The starting design is a 76-residue minibinder that lays two helices against a bacterial acyl carrier protein. All structures and binding outcomes described here come from computation, not from measurement.

Target sequence: MLRRQQLRRFILENYLFTDEQCALGDDDSFLEREILDSTGIMELILFLEEQYGITVEEQEMTPDNLDSVSRLLDYLQRKQSAIAVGH

Starting design: GRLRRRKRRILDRAFARAIRIFVYYRRRMARAGGRGAERLFRQYMAELAEAEADRDALLREARADWLREGGRRDDD

Predicted complex (target, then binder):
Amino acid sequence: MLRRQQLRRFILENYLFTDEQCALGDDDSFLEREILDSTGIMELILFLEEQYGITVEEQEMTPDNLDSVSRLLDYLQRKQSAIAVGH
Amino acid sequence: GRLRRRKRRILDRAFARAIRIFVYYRRRMARAGGRGAERLFRQYMAELAEAEADRDALLREARADWLREGGRRDDD
Repeated sequence: MLRRQQLRRFILENYLFTDEQCALGDDDSFLEREILDSTGIMELILFLEEQYGITVEEQEMTPDNLDSVSRLLDYLQRKQSAIAVGH
Repeated sequence: GRLRRRKRRILDRAFARAIRIFVYYRRRMARAGGRGAERLFRQYMAELAEAEADRDALLREARADWLREGGRRDDD
């Protein structure tokens, strides 16, 4: 829940310029809706690394992982579970 | 539709190109420090802008081709 709220706020504020929750569906493609351009994707990656203390590896930088709120949540779940196991 | 699928392929390829640019410059800026990092950042921004312009040109071409083939609201 907290991750979802944080991710949605990041996208709504920085790329849709609204706090209106109905402006963004969790399954909406950032690329197809033109919500994020190339610069926006890089800013998203840096946000994820800073906000969640992770390193996004180059092979993980894919639309399957990054192109919607739902995909980001799934990615973060897998990424943080993998980090916990490695500790 | 056919236009939507072509646009998706263009967007996915532009995404991959932008990632390669990002990884390349992030690595070098981390090693350069100070004034070298500033020069690299300007180069990074220029390459990213070029990649985006190329993406936009391909998207415009895809729409123009679709219209010449008689498509109007096929993907709407």

The binder's first helix supplies most of the interface. Its L11, F15, I19 and F22 cover a largely hydrophobic patch that includes target L31, I41, M42, I45 and M61. Arginines flank this stripe: R4 pairs with target E32, R8 with target E32 and D67, and R26 with target E49. On the second helix, L48 rests on target S38 and E52 lies against target D37.

Each step alters the reference, meaning the best design so far.

## Step 1: E52D

With E52D, the design is predicted to bind more tightly. The glutamate pressed against target D37, a like charge. The shorter aspartate is still near D37, but it hydrogen-bonds to both the side chain and the backbone of target S38, which probably explains the gain. This design becomes the reference.

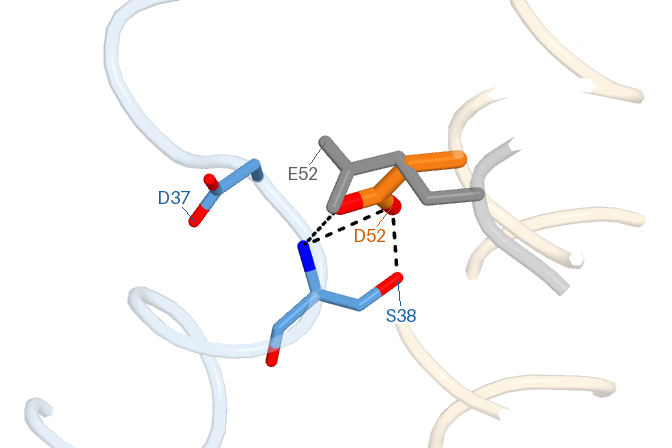
E52D beside target D37 and S38, with the old side chain in gray, the new one in orange and target residues in blue. Here and below, any dashes link polar atoms that lie close in one sampled model; the text follows the consensus of the predictions, so the two can differ.

## Step 2: I19E

The I19E swap makes the modelled interaction far weaker. In the reference, this first-helix isoleucine leans on target M61. The variant cannot be placed reliably on the target, so its contacts are unknown, but a charge is plausibly costly in such nonpolar surroundings. I19 stays.

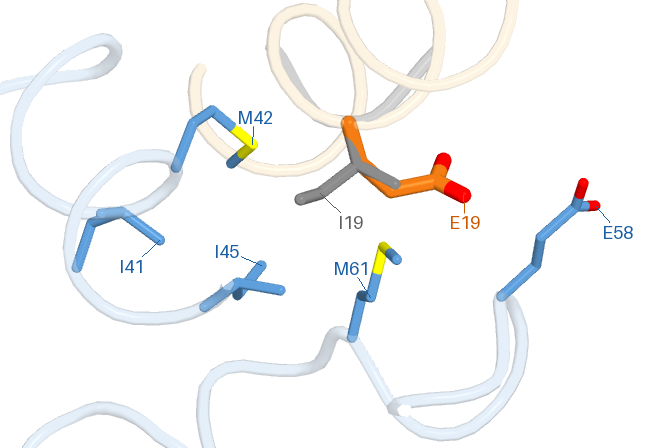
I19E with target I41, M42, I45, E58 and M61.

## Step 3: F15W

F15W leaves predicted binding about the same. Both rings nestle among target L31, I41, T62, P63 and L66, and tryptophan trades packing against target M61 for a hydrogen bond to its backbone. The site seems to accept a larger aromatic without rewarding it, and the reference keeps F15.

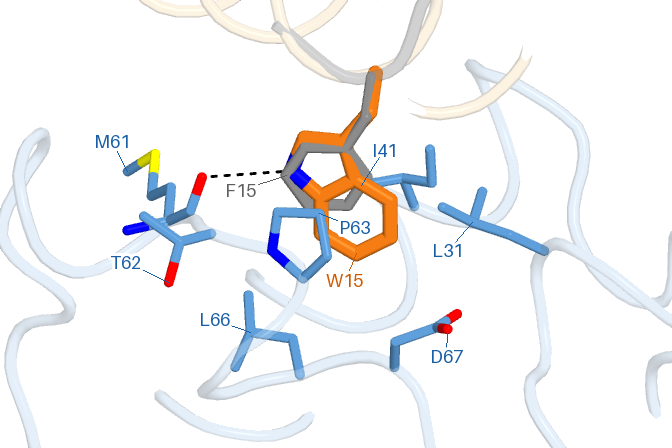
F15W among target L31, I41, M61, T62, P63, L66 and D67.

## Step 4: I19S

The I19S variant is level with the reference by the score. Serine touches target M61 as isoleucine does, and binder V23 now reaches that methionine too. A large hydrophobic side chain is apparently optional here. The swap is not carried forward.

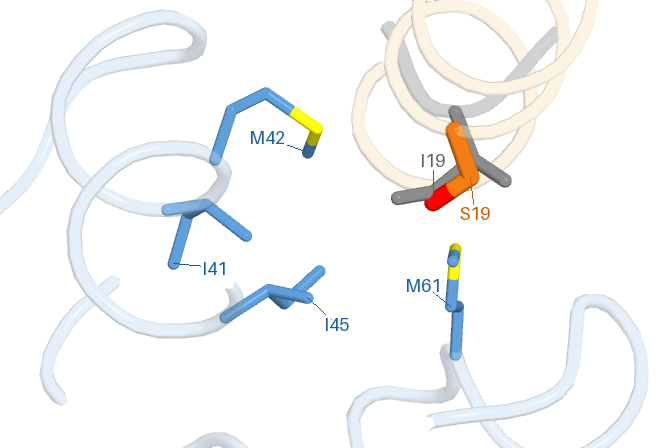
I19S with target I41, M42, I45 and M61.

## Step 5: L11Y and D52N

Together, L11Y and D52N underperform in silico. On the first helix, tyrosine keeps leucine's contacts with target L31 and E32 and adds a hydrogen bond to target E34. Asparagine retains the bonds to target S38 and forms one with target D37. These contacts look favorable and do not explain the loss, which this step cannot assign to either swap. Neither is kept.

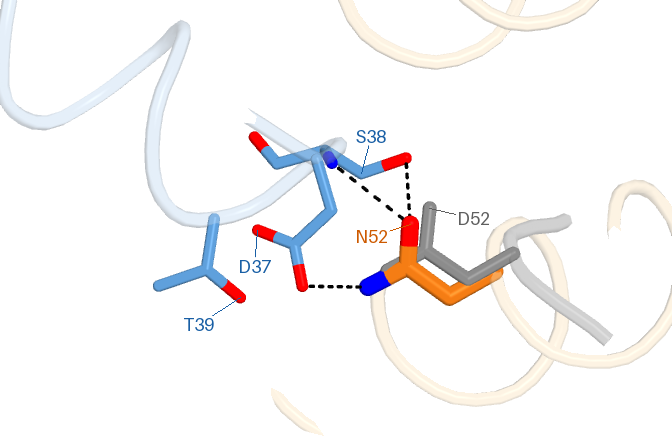
D52N with target D37, S38 and T39.

## Step 6: D52N

On its own, D52N is predicted to bind worse. The amide removes the like charge near target D37, but here it bonds only to the side chain of target S38, and binder R8 loses its hydrogen bond to target S29. A carboxylate may simply be the better partner for S38. This swap could account for the previous result, and D52 remains.

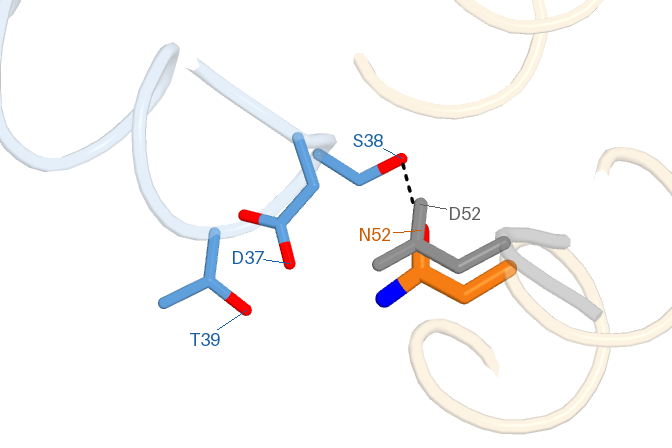
D52N as a single swap, beside target D37, S38 and T39.

## Step 7: R26Y

R26Y is far inferior by the score. At this end of the first helix, arginine forms a salt bridge with target E49, whereas tyrosine lies against target L46. The new nonpolar contact seems a poor exchange for the charge pair, so the reference holds.

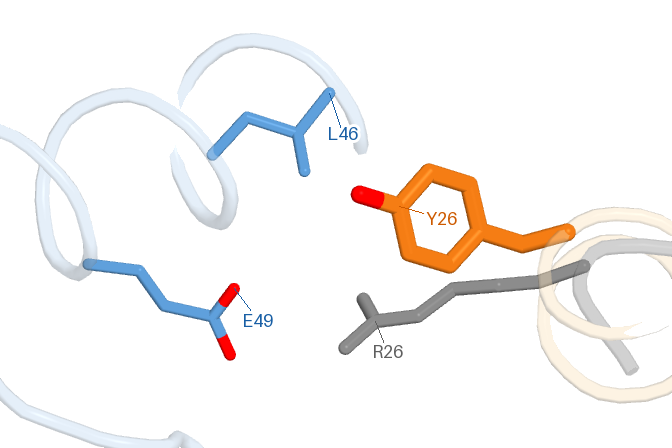
R26Y with target L46 and E49.

## Step 8: Y44M

With Y44M, the modelled interaction gets stronger. The second-helix tyrosine only grazes target M42, while methionine settles against it. Other contacts appear too, including binder M45 with target T39 and binder V23 with target M61. A flexible nonpolar chain may let the surfaces fit more closely. M44 joins D52 in the reference.

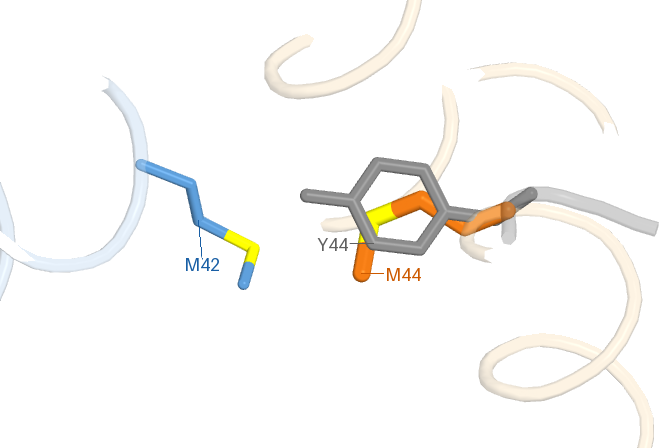
Y44M next to target M42.

## Step 9: D52A

The D52A variant is predicted to bind far more weakly. Alanine hardly reaches target S38 and cannot make aspartate's hydrogen bonds, and a backbone hydrogen bond between binder L48 and S38 also disappears. Holding this serine appears to matter more than relieving repulsion from target D37. D52 is retained.

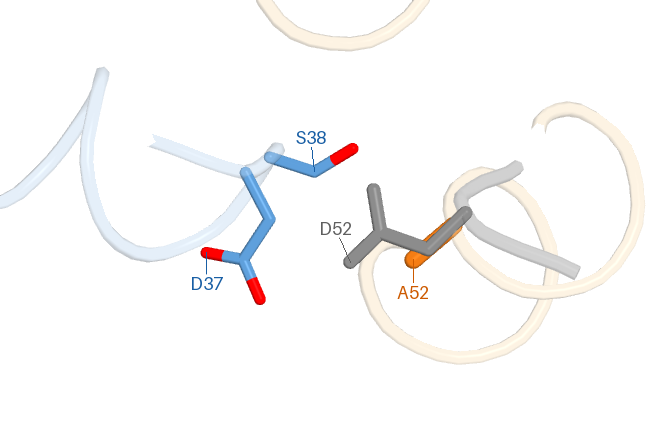
D52A with target D37 and S38.

## Step 10: R26L

R26L underperforms the reference in silico. Leucine gives up the salt bridge to target E49 and finds no lasting contact in its place. Both replacements tried at this position lose that bridge, which points to the positive charge as the useful feature. The arginine stays.

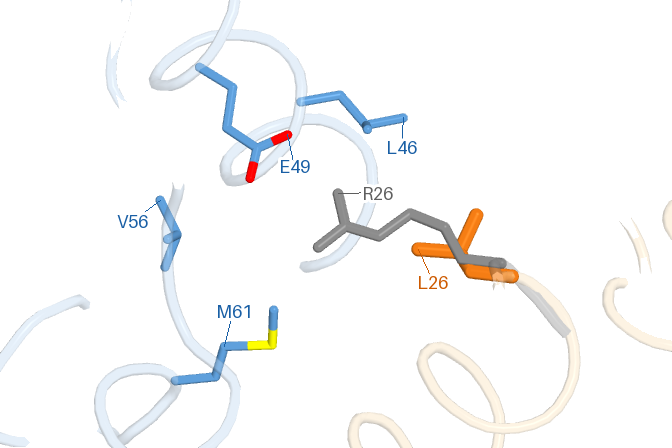
R26L with target L46, E49, V56 and M61.

## Step 11: I19V

After I19V, the modelled interaction is essentially unchanged. Valine is one carbon smaller but still meets target M61. Taken with serine and glutamate, this suggests a position that tolerates smaller neutral residues but not a negative charge. The reference keeps I19.

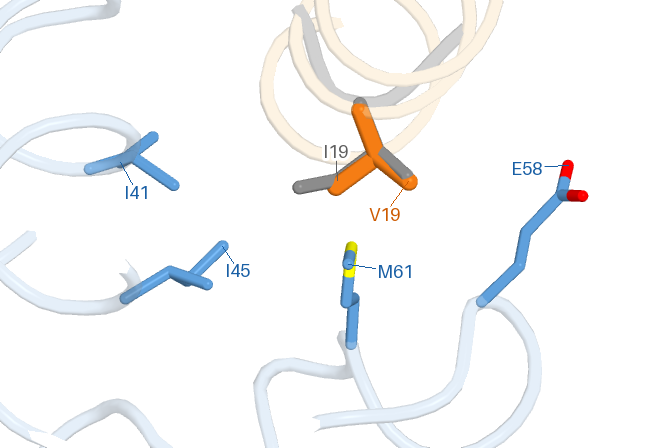
I19V with target I41, I45, E58 and M61.

## Step 12: L11Y and L48F

The pair L11Y and L48F outperforms the reference in silico. Tyrosine again adds a hydrogen bond to target E34. On the second helix, leucine contacted only target S38, whereas phenylalanine spreads across target S38, T39 and M42. Either the added bond or the broader packing could be responsible, since the swaps arrive together. Both enter the reference.

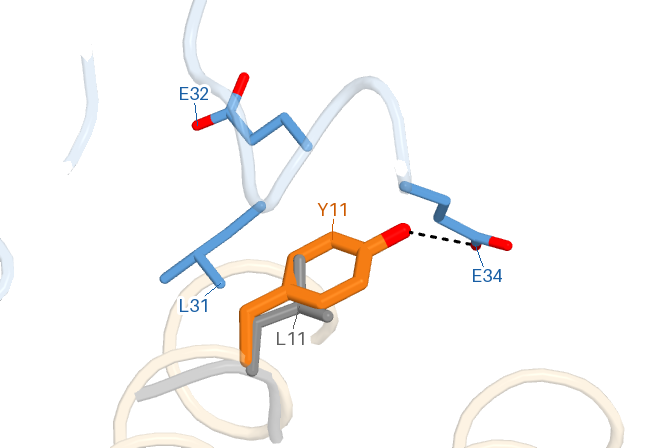
L11Y with target L31, E32 and E34.

## Step 13: F48I

With F48I, the design is predicted to bind much worse. Isoleucine still touches target S38 and M42 but misses target T39, and binder M45 loses its contact with T39 as well. A compact, branched side chain probably cannot cover this surface as a flat ring does. F48 is kept.

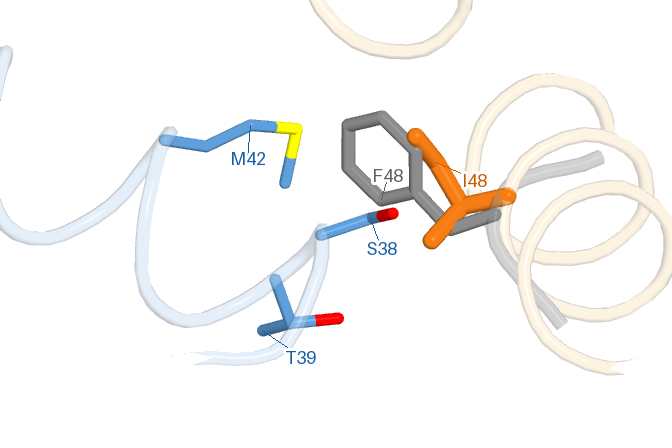
F48I with target S38, T39 and M42.

## Step 14: F15N

F15N makes the modelled interaction much weaker. Phenylalanine fills the space between target L31, I41, M61, T62, P63 and L66, while the small, polar asparagine reaches only L31. A new salt bridge from binder R27 to target E58 apparently cannot make up for the lost packing. The reference is unchanged.

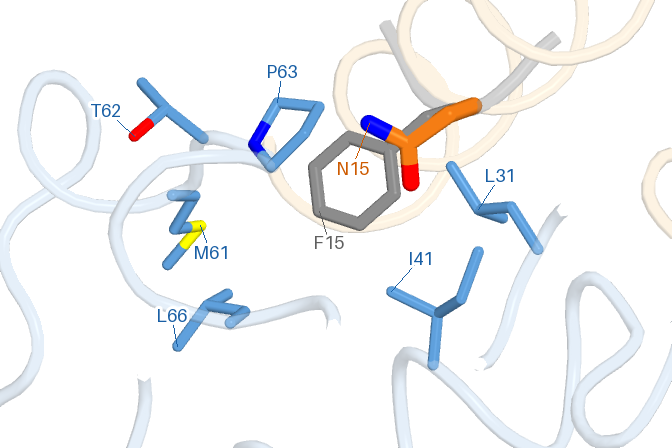
F15N among target L31, I41, M61, T62, P63 and L66.

## Step 15: Y11L and R72T

Combining Y11L with R72T gives about the same predicted binding. Leucine keeps target L31 and E32 but drops the hydrogen bond to target E34. Binder position 72, in a loop, has no persistent target contact before or after. Unless the two effects cancel, the E34 bond adds little, which suggests that L48F supplied most of the gain in step 12. Y11 and R72 remain.

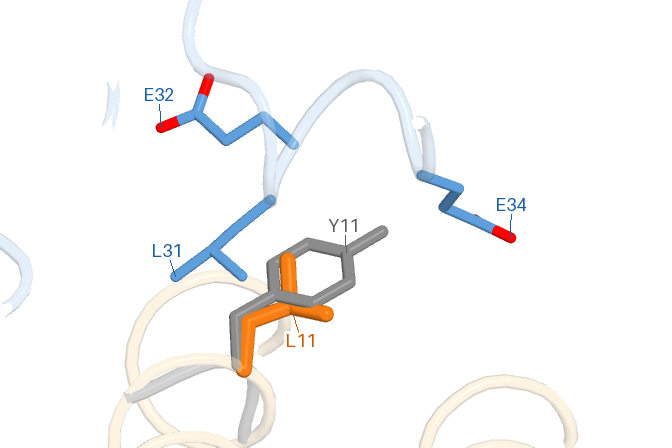
Y11L with target L31, E32 and E34.

## Step 16: D12S and F48Y

The design with D12S and F48Y is inferior by the score. On the first helix, aspartate just brushes target L31 and P63, and serine makes no stable contact. Tyrosine covers target S38, T39 and M42 as phenylalanine does. Meanwhile, binder R8 loses its bonds to target S29 and D67. That disturbance or the added hydroxyl at position 48 could be the cost, but the swaps are not tested separately. Neither is adopted.

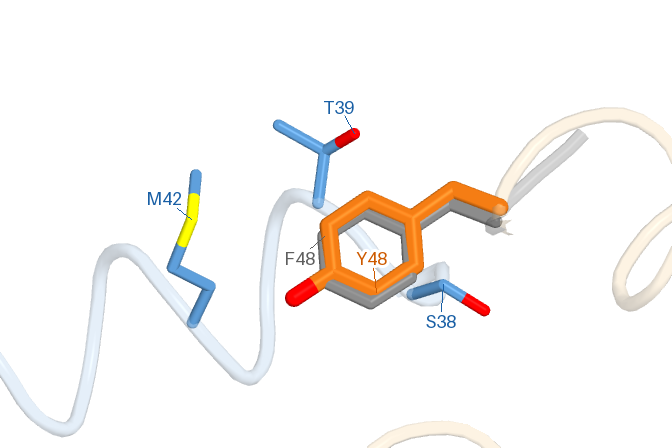
F48Y with target S38, T39 and M42.

## The final design

The best design is the reference from step 12, carrying L11Y, Y44M, L48F and E52D. It is predicted to bind far better than the start, and its interface is modelled with confidence.

Final sequence: GRLRRRKRRIYDRAFARAIRIFVYYRRRMARAGGRGAERLFRQMMAEFAEADADRDALLREARADWLREGGRRDDD

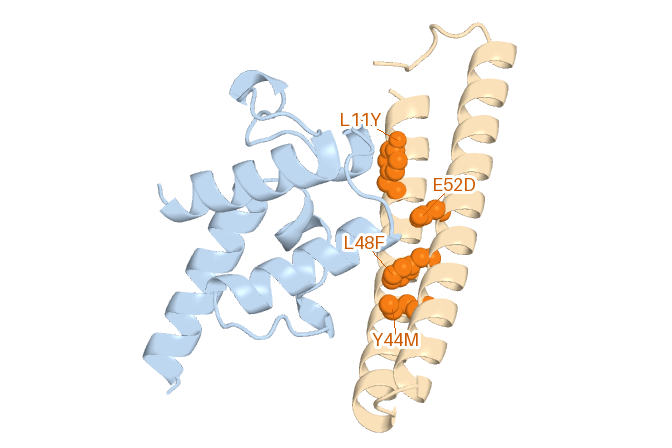
The whole final complex, with the target in pale blue, the binder in pale orange and the side chains that differ from the start as orange spheres.

On the binder's first helix, the predictions favor a large aromatic at position 15, either phenylalanine or tryptophan, in the hydrophobic site around target L31, I41 and M61. They also favor arginine at 26, opposite target E49. Binder R4, R8 and F22 contact the target in both the starting and final designs, though no swap tests them. Position 19 accepts isoleucine, valine or serine, and position 11 appears to take leucine or tyrosine.

On the second helix, the predictions favor a close fit to target S38, T39 and M42: flexible methionine at 44, a phenylalanine ring at 48, and a short, hydrogen-bonding aspartate at 52, despite the nearby charge of target D37.

The binder choices predicted to weaken binding, and so to avoid, are a small polar residue such as asparagine at 15, glutamate at 19, an uncharged replacement at 26, isoleucine in place of the ring at 48, and alanine, asparagine or glutamate in place of aspartate at 52.